# Interface mutations in a minibinder against the ATP synthase epsilon chain

The target was the ATP synthase epsilon chain from Candidatus Pelagibacterales.

Target sequence: MEENFNIEIISPEKVIFSNKTKIVKIPSYEGDMSLLKDHISIIAFLRPGIVKVSDEEGSFQEFFVQDGIAEFFNNTLILLSSSIESKKDLSKEFLENLSQVTKDKLQEENITDEERYTLNHKLDAIKEINI

Starting binder sequence: QDLTKSEKSFEFEIEFLKDEKIYELRIIVLNPDKIFFTVTSDEDDDTYPDDLDDVLDLNDDKWDFFDKVVDPRFLKRLAKIMNILLAQ

Co-folded model of the target and the binder:
Amino acid sequence: MEENFNIEIISPEKVIFSNKTKIVKIPSYEGDMSLLKDHISIIAFLRPGIVKVSDEEGSFQEFFVQDGIAEFFNNTLILLSSSIESKKDLSKEFLENLSQVTKDKLQEENITDEERYTLNHKLDAIKEINI
Amino acid sequence: QDLTKSEKSFEFEIEFLKDEKIYELRIIVLNPDKIFFTVTSDEDDDTYPDDLDDVLDLNDDKWDFFDKVVDPRFLKRLAKIMNILLAQ
Repeated sequence: MEENFNIEIISPEKVIFSNKTKIVKIPSYEGDMSLLKDHISIIAFLRPGIVKVSDEEGSFQEFFVQDGIAEFFNNTLILLSSSIESKKDLSKEFLENLSQVTKDKLQEENITDEERYTLNHKLDAIKEINI
Repeated sequence: QDLTKSEKSFEFEIEFLKDEKIYELRIIVLNPDKIFFTVTSDEDDDTYPDDLDDVLDLNDDKWDFFDKVVDPRFLKRLAKIMNILLAQ
């Protein structure tokens, strides 16, 4: 399809996902953004949230991310993260434990506004991923 | 993560799980042409890097070790992005 661009999601230990797609939605610290073919070049830092990659049938494959870096350049989107997983590979136990750890961190003394922002987005992403 | 243009070097660490072991990838950026990677497993330690000159040369047996633990595409893409950010 002429409307497609490349996406690669790469972790330190392996390639998580590699395909062509029409739309990718990413959770950036500057706000959520949608990336399509011929989007301007960007480098963005990912906040906790859900990466959504469109498929051929008009639905989305979803990936849970805690942090990472996105680069869009020359119709290729690269996502680098040590903390990204496909929705299919997540367990309720993992998310419940992550939720509790996150809530505990929110209660610590001297937490900065930036840390609170990130931790709250993590809790929101855990609720949104719905497994 | 806040990167300053005037900083000549910076360092950060990434933890990841592989084969039920916890690894730490440590990345040291001195300039666009000198980006070093070291990997340690599990517990300790602050012994890295023991020899920064050994980390500079990724064309021998040391690279084979890294390639077994860290996907080289991750390193290459990360290095590209860091070079772009440092040039700003």

All structures and outcomes described here were predicted computationally, and none was measured.

## Helix 1 and the preceding loop

The first candidate combined F74H and R77I in helix 1 and was predicted to bind far more loosely than the starting design. Binder F74 had rested on target I10, S11, P12 and L80, and binder R77 on target I78 and L80. The mutant could not be placed reliably. A more polar ring may have suited this largely nonpolar patch poorly, although the two mutations were not separated.

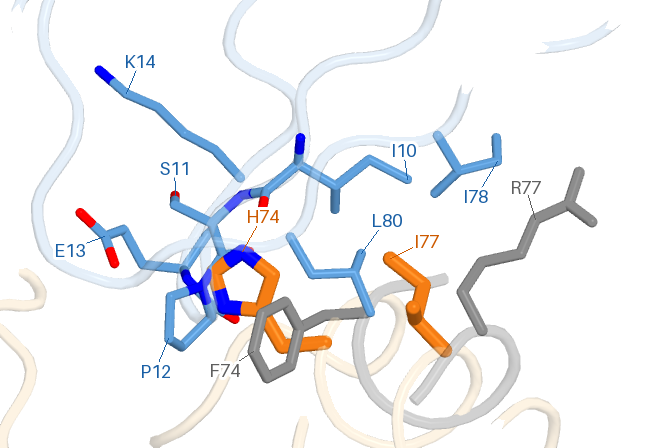
F74H and R77I overlaid on the earlier pose near target I10, P12, I78 and L80, with old side chains gray, new ones orange and target residues blue. Dashes in these pictures mark polar contacts in a single prediction; the description keeps to bonds found in a majority of the models.

When D71F was applied, predicted binding weakened greatly. Binder D71, in a loop, had formed a backbone-to-backbone hydrogen bond with target P12 and touched target K14. No dependable pose emerged, perhaps because phenylalanine disfavored the loop shape that aligned the backbones.

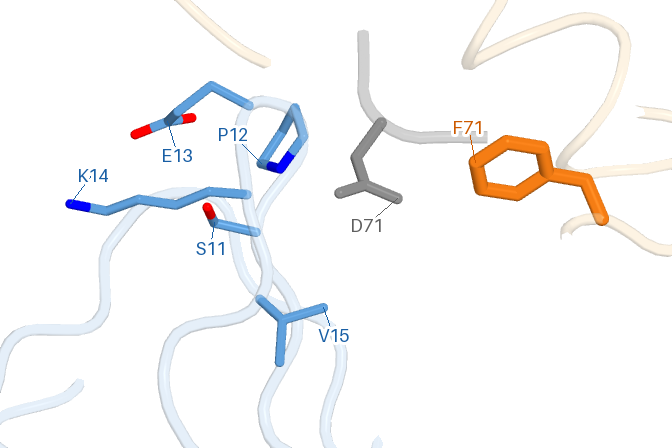
D71F overlaid on the earlier pose near target P12 and K14.

## The N-terminus and strand 2

For E15D, in strand 2, the modelled effect on complex formation was negligible. Both acidic residues only grazed target S82, so shortening the side chain probably cost little. A new contact between binder L3 and target F45 brought no evident advantage.

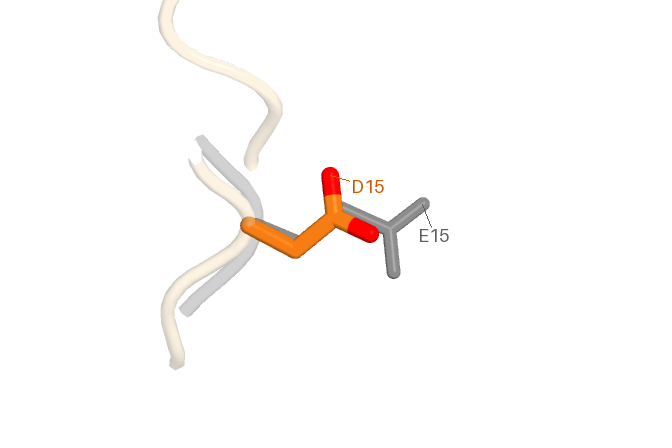
E15D, with no target residue near enough to be drawn.

Q1M with F12M likely made the binder tighter, according to the prediction. Binder Q1 had merely brushed target F45, whereas M1 made a backbone hydrogen bond to target D67 and lay against target D67, G68, I69, L80 and S81. In strand 2, binder M12 reached target I69, where F12 had lacked a steady partner, and binder L3 met target F45. Flexible, nonpolar methionines plausibly extended the buried surface, though neither could be credited alone. This candidate became the current lead.

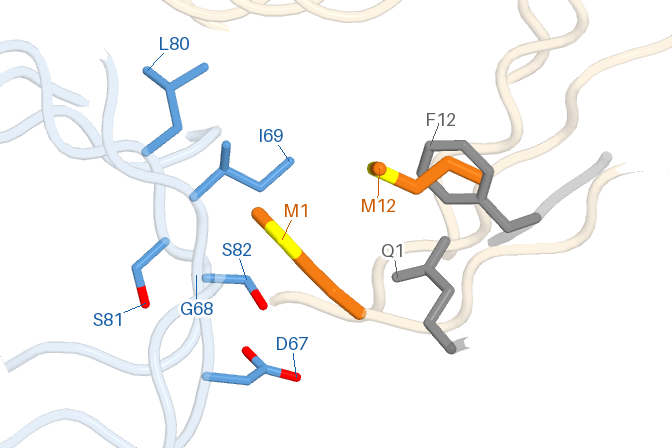
Q1M and F12M near target D67, G68, I69 and L80, with the old binder overlaid on the new pose.

## The surface around target P12, I43 and L80

When D71F was applied to the new lead, modelled binding again weakened sharply. No reliable pose replaced the one joining this loop to target P12 and K14, so the added methionines apparently could not compensate.

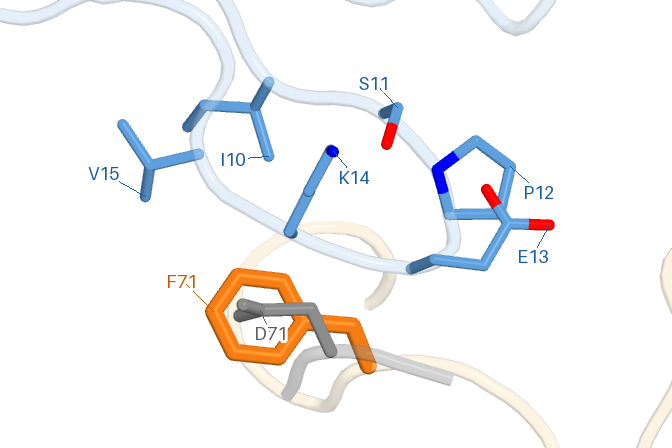
D71F near target P12, E13 and K14.

I84M, in helix 1, made no appreciable difference to predicted complex formation. Either hydrophobic side chain covered target I43, suggesting some tolerance of shape, although binder M1 lost touch with target S81.

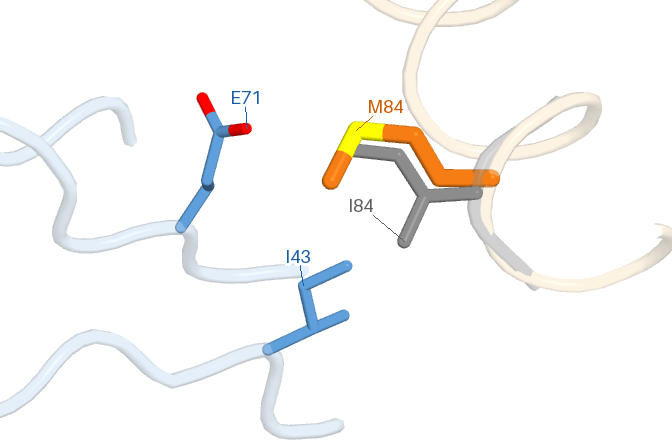
I84M beside target I43 and E71.

F16M, in strand 2, was expected to make a looser binder than the current lead. Methionine still met target P12, and binder L17 gained a backbone hydrogen bond to target E13, but binder M1 lost its packing against target D67 and S81. Aromatic rings stack well on proline, which may explain the preference for phenylalanine.

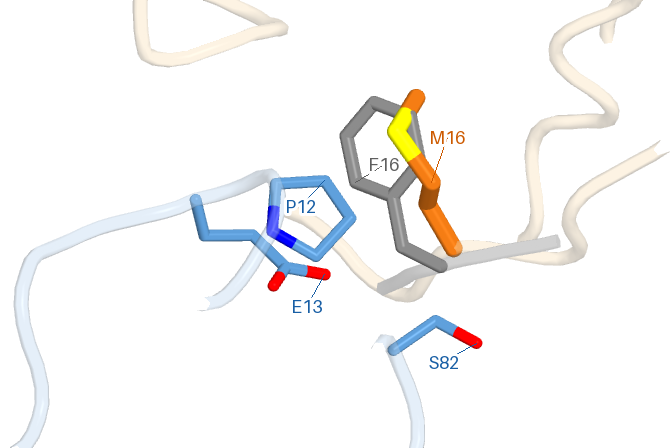
F16M beside target P12, E13 and S82.

With R77K in helix 1, predicted binding persisted essentially unchanged. Lysine stayed against target I78 and L80 but lacked the salt bridge that arginine made to target E8 in the current lead. That bridge therefore seemed dispensable.

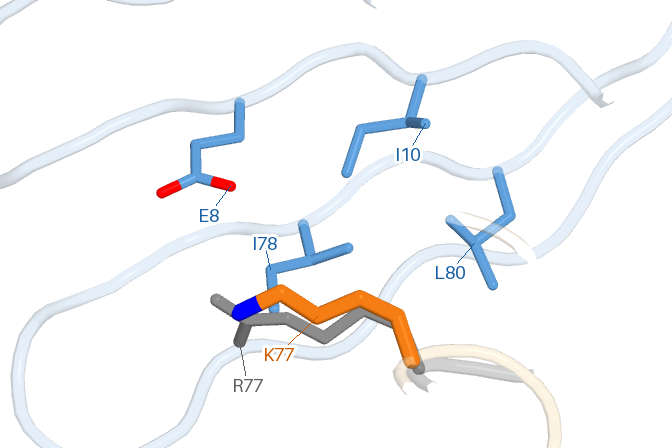
R77K among target E8, I10, I78 and L80.

The computed consequence of F74E was a large loss in complex formation. The ring covering target I10, S11, P12 and L80 was gone, and the binder had no trustworthy placement. This single mutation established the sensitivity of the position, probably because a charged carboxylate is costly to bury on nonpolar surface.

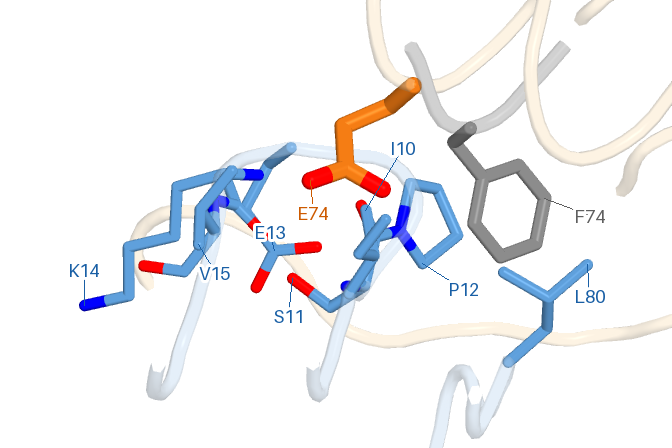
F74E overlaid on the earlier pose near target I10, S11, P12 and L80.

R77H was predicted to make the binder tighter and was carried forward. Histidine, like lysine, kept target I78 and L80 and gave up the bridge to target E8. Its compact, mostly uncharged ring may have suited these aliphatic neighbors better, but the contacts alone did not explain the gain.

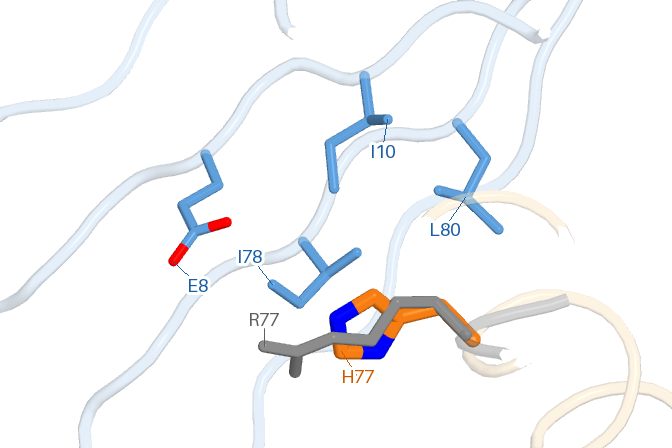
R77H among target E8, I10, I78 and L80.

## The target strand bearing I43 and F45

When L3F was introduced in strand 1, modelled binding stayed about level with the current lead. Both side chains lay on target F45, and pairing two aromatic rings apparently offered no more than leucine did.

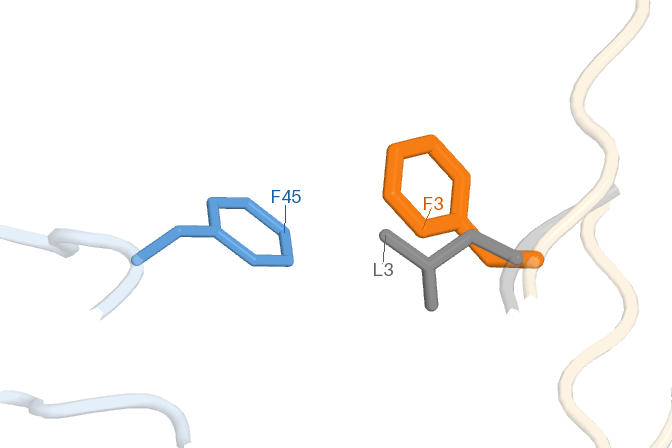
L3F beside target F45.

Combining L3F with I81M likewise made no real difference to predicted complex formation. In helix 1, binder M81 retained isoleucine's contacts with target I43, I69 and E71 and also reached target I78 and L80. Binder F3 stayed on target F45, but binder M12 left target I69, possibly offsetting the longer reach.

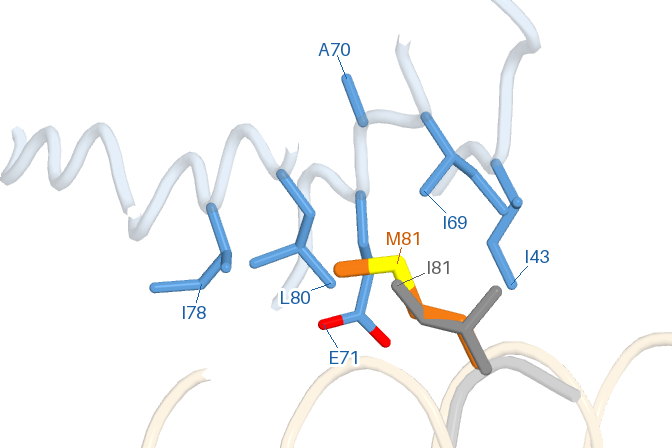
I81M among target I43, I69, E71, I78 and L80.

L3Y with V69Y left the binder, as modelled, neither tighter nor looser. Binder Y3 still lay on target F45. In the binder's loop, V69 had skimmed target P12 and E13 and Y69 skimmed only the proline, so the added bulk seemed to find no useful surface.

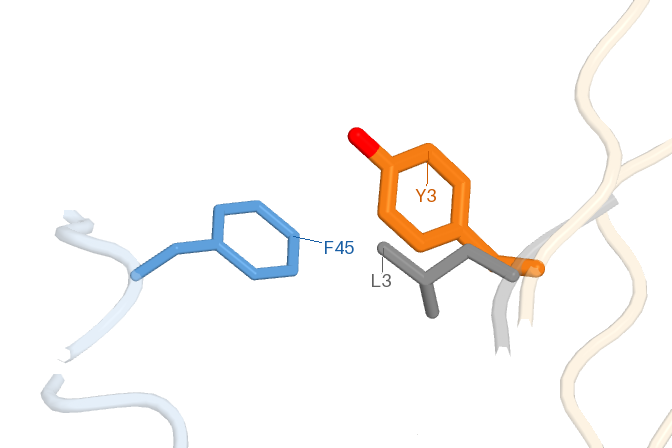
L3Y beside target F45.

When V69A and L85F were applied together, predicted binding weakened. Binder A69 remained at the fringe of target P12 and E13, and binder F85, in helix 1, kept leucine's contacts with target I43 and F45. Binder M1 lost packing against target D67, but the contacts did not reveal which mutation was responsible.

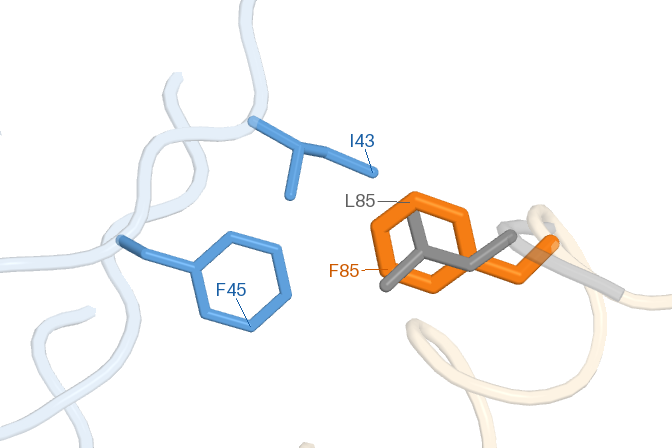
L85F beside target I43 and F45.

## The target's P12–E13 loop and its surroundings

D71F with I84K brought a large computed loss in complex formation. Binder F71 lay against target P12 without the backbone hydrogen bond or the contact with target K14, and binder F66 replaced F16 on that proline. Binder K84 kept target I43 and formed a salt bridge with target E71, while binder R73 formed one with target E8. Given the earlier D71F candidates, the new charge pairs probably could not offset a disturbed loop.

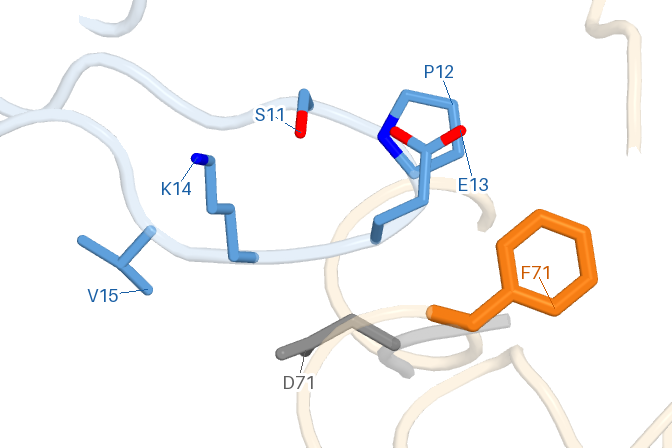
D71F near target P12, E13 and K14.

F16Y with L17V, both in strand 2, was expected to bind about as tightly as the current lead. Binder Y16 stayed on target P12, consistent with a preference for an aromatic ring, and binder position 17 remained only marginally in contact with target E13.

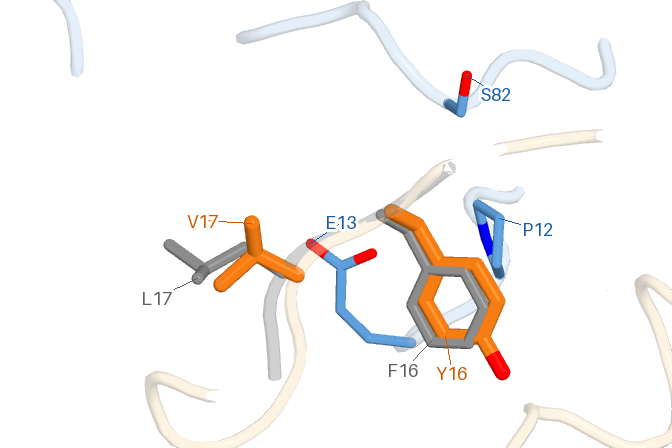
F16Y and L17V near target P12, E13 and S82.

When K18H and F74Q were introduced, modelled binding fell steeply. Binder K18, in strand 2, had touched target E13, and binder F74 had spanned target I10, S11, P12 and L80, but the mutant's position was uncertain. By analogy with F74E, exchanging the ring for a polar side chain was the likelier cause.

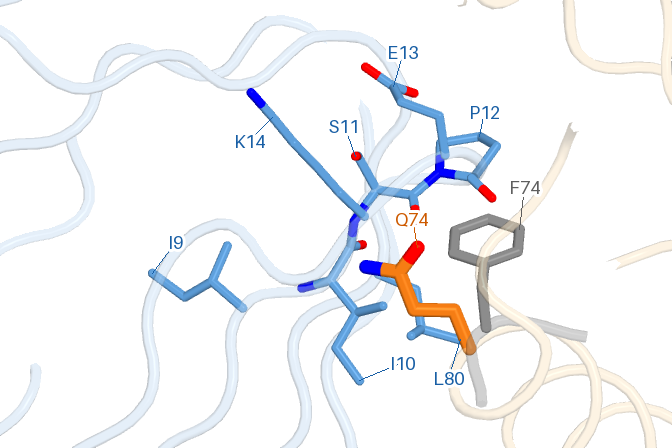
F74Q overlaid on the earlier pose near target I10, P12 and L80.

The predicted consequence of E15K with V69S was a loss in complex formation. In the current lead, binder E15 made a backbone hydrogen bond to target S82; K15 had no steady partner, while binder S69 still skimmed target P12 and E13. The pose shifted, with binder M1 leaving target D67 and G68 and binder F10 settling on those residues and target F45. The charge reversal may have prompted this movement, but it was not tested alone.

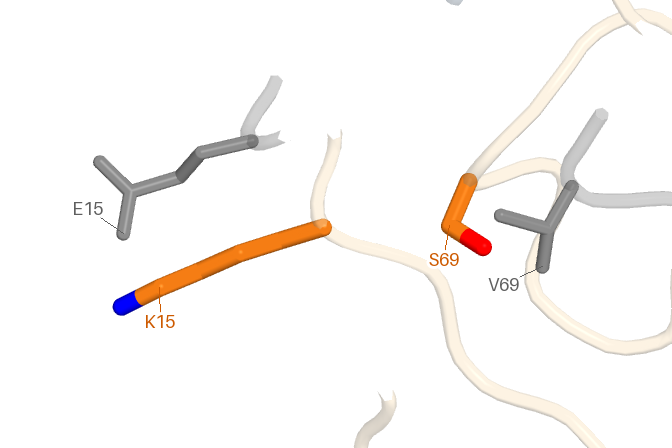
E15K and V69S, with no target residue near enough to be drawn.

K18H with L78A was predicted to give a tighter binder, which became the current lead. Binder H18 kept target E13, which binder D71 now also touched. In helix 1, binder A78 only grazed target L80, where leucine had packed. Binder M1, M12 and L85 lost packing against target D67, I69 and F45, respectively. These contacts did not readily explain the gain, and neither mutation was isolated.

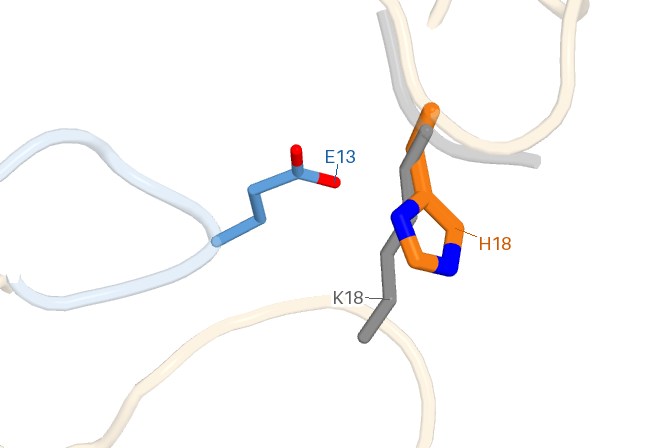
K18H beside target E13.

## The interface as a whole

The best design carried Q1M, F12M, K18H, R77H and L78A, and was predicted to bind far more tightly than the starting design, with a confidently modelled interface.

Final binder sequence: MDLTKSEKSFEMEIEFLHDEKIYELRIIVLNPDKIFFTVTSDEDDDTYPDDLDDVLDLNDDKWDFFDKVVDPRFLKHAAKIMNILLAQ

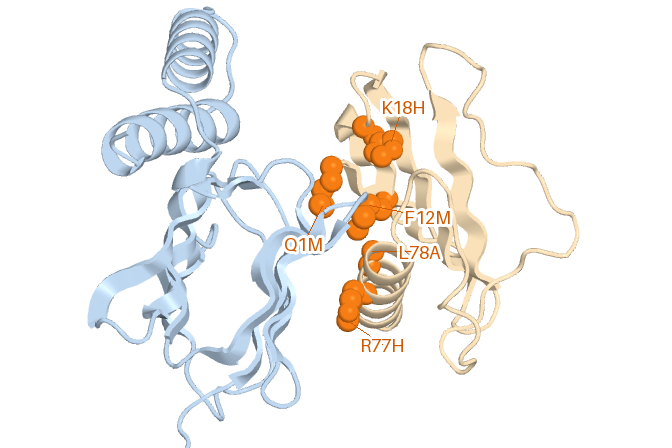
The final complex, with the target pale blue, the binder pale orange and side chains that differ from the start shown as orange spheres.

Above all, the predictions favored keeping binder F74 across target I10, P12 and L80, and binder D71 with its backbone bonded to target P12. Every candidate with a polar replacement at 74 or phenylalanine at 71 fared far worse. They also favored an aromatic ring at binder position 16 against target P12, and histidine over arginine or lysine at binder position 77 against target I78 and L80. The binder's M1 and M12 were favored as a pair, as were its H18 and A78.

Around target I43, F45 and I69, hydrophobic side chains at binder positions 3, 81, 84 and 85 completed the modelled interface, and longer or bulkier ones brought no evident benefit. The predictions disfavored E15K with V69S and V69A with L85F, and gave no support to seeking extra salt bridges at the expense of the backbone hydrogen bond and aromatic packing around target P12.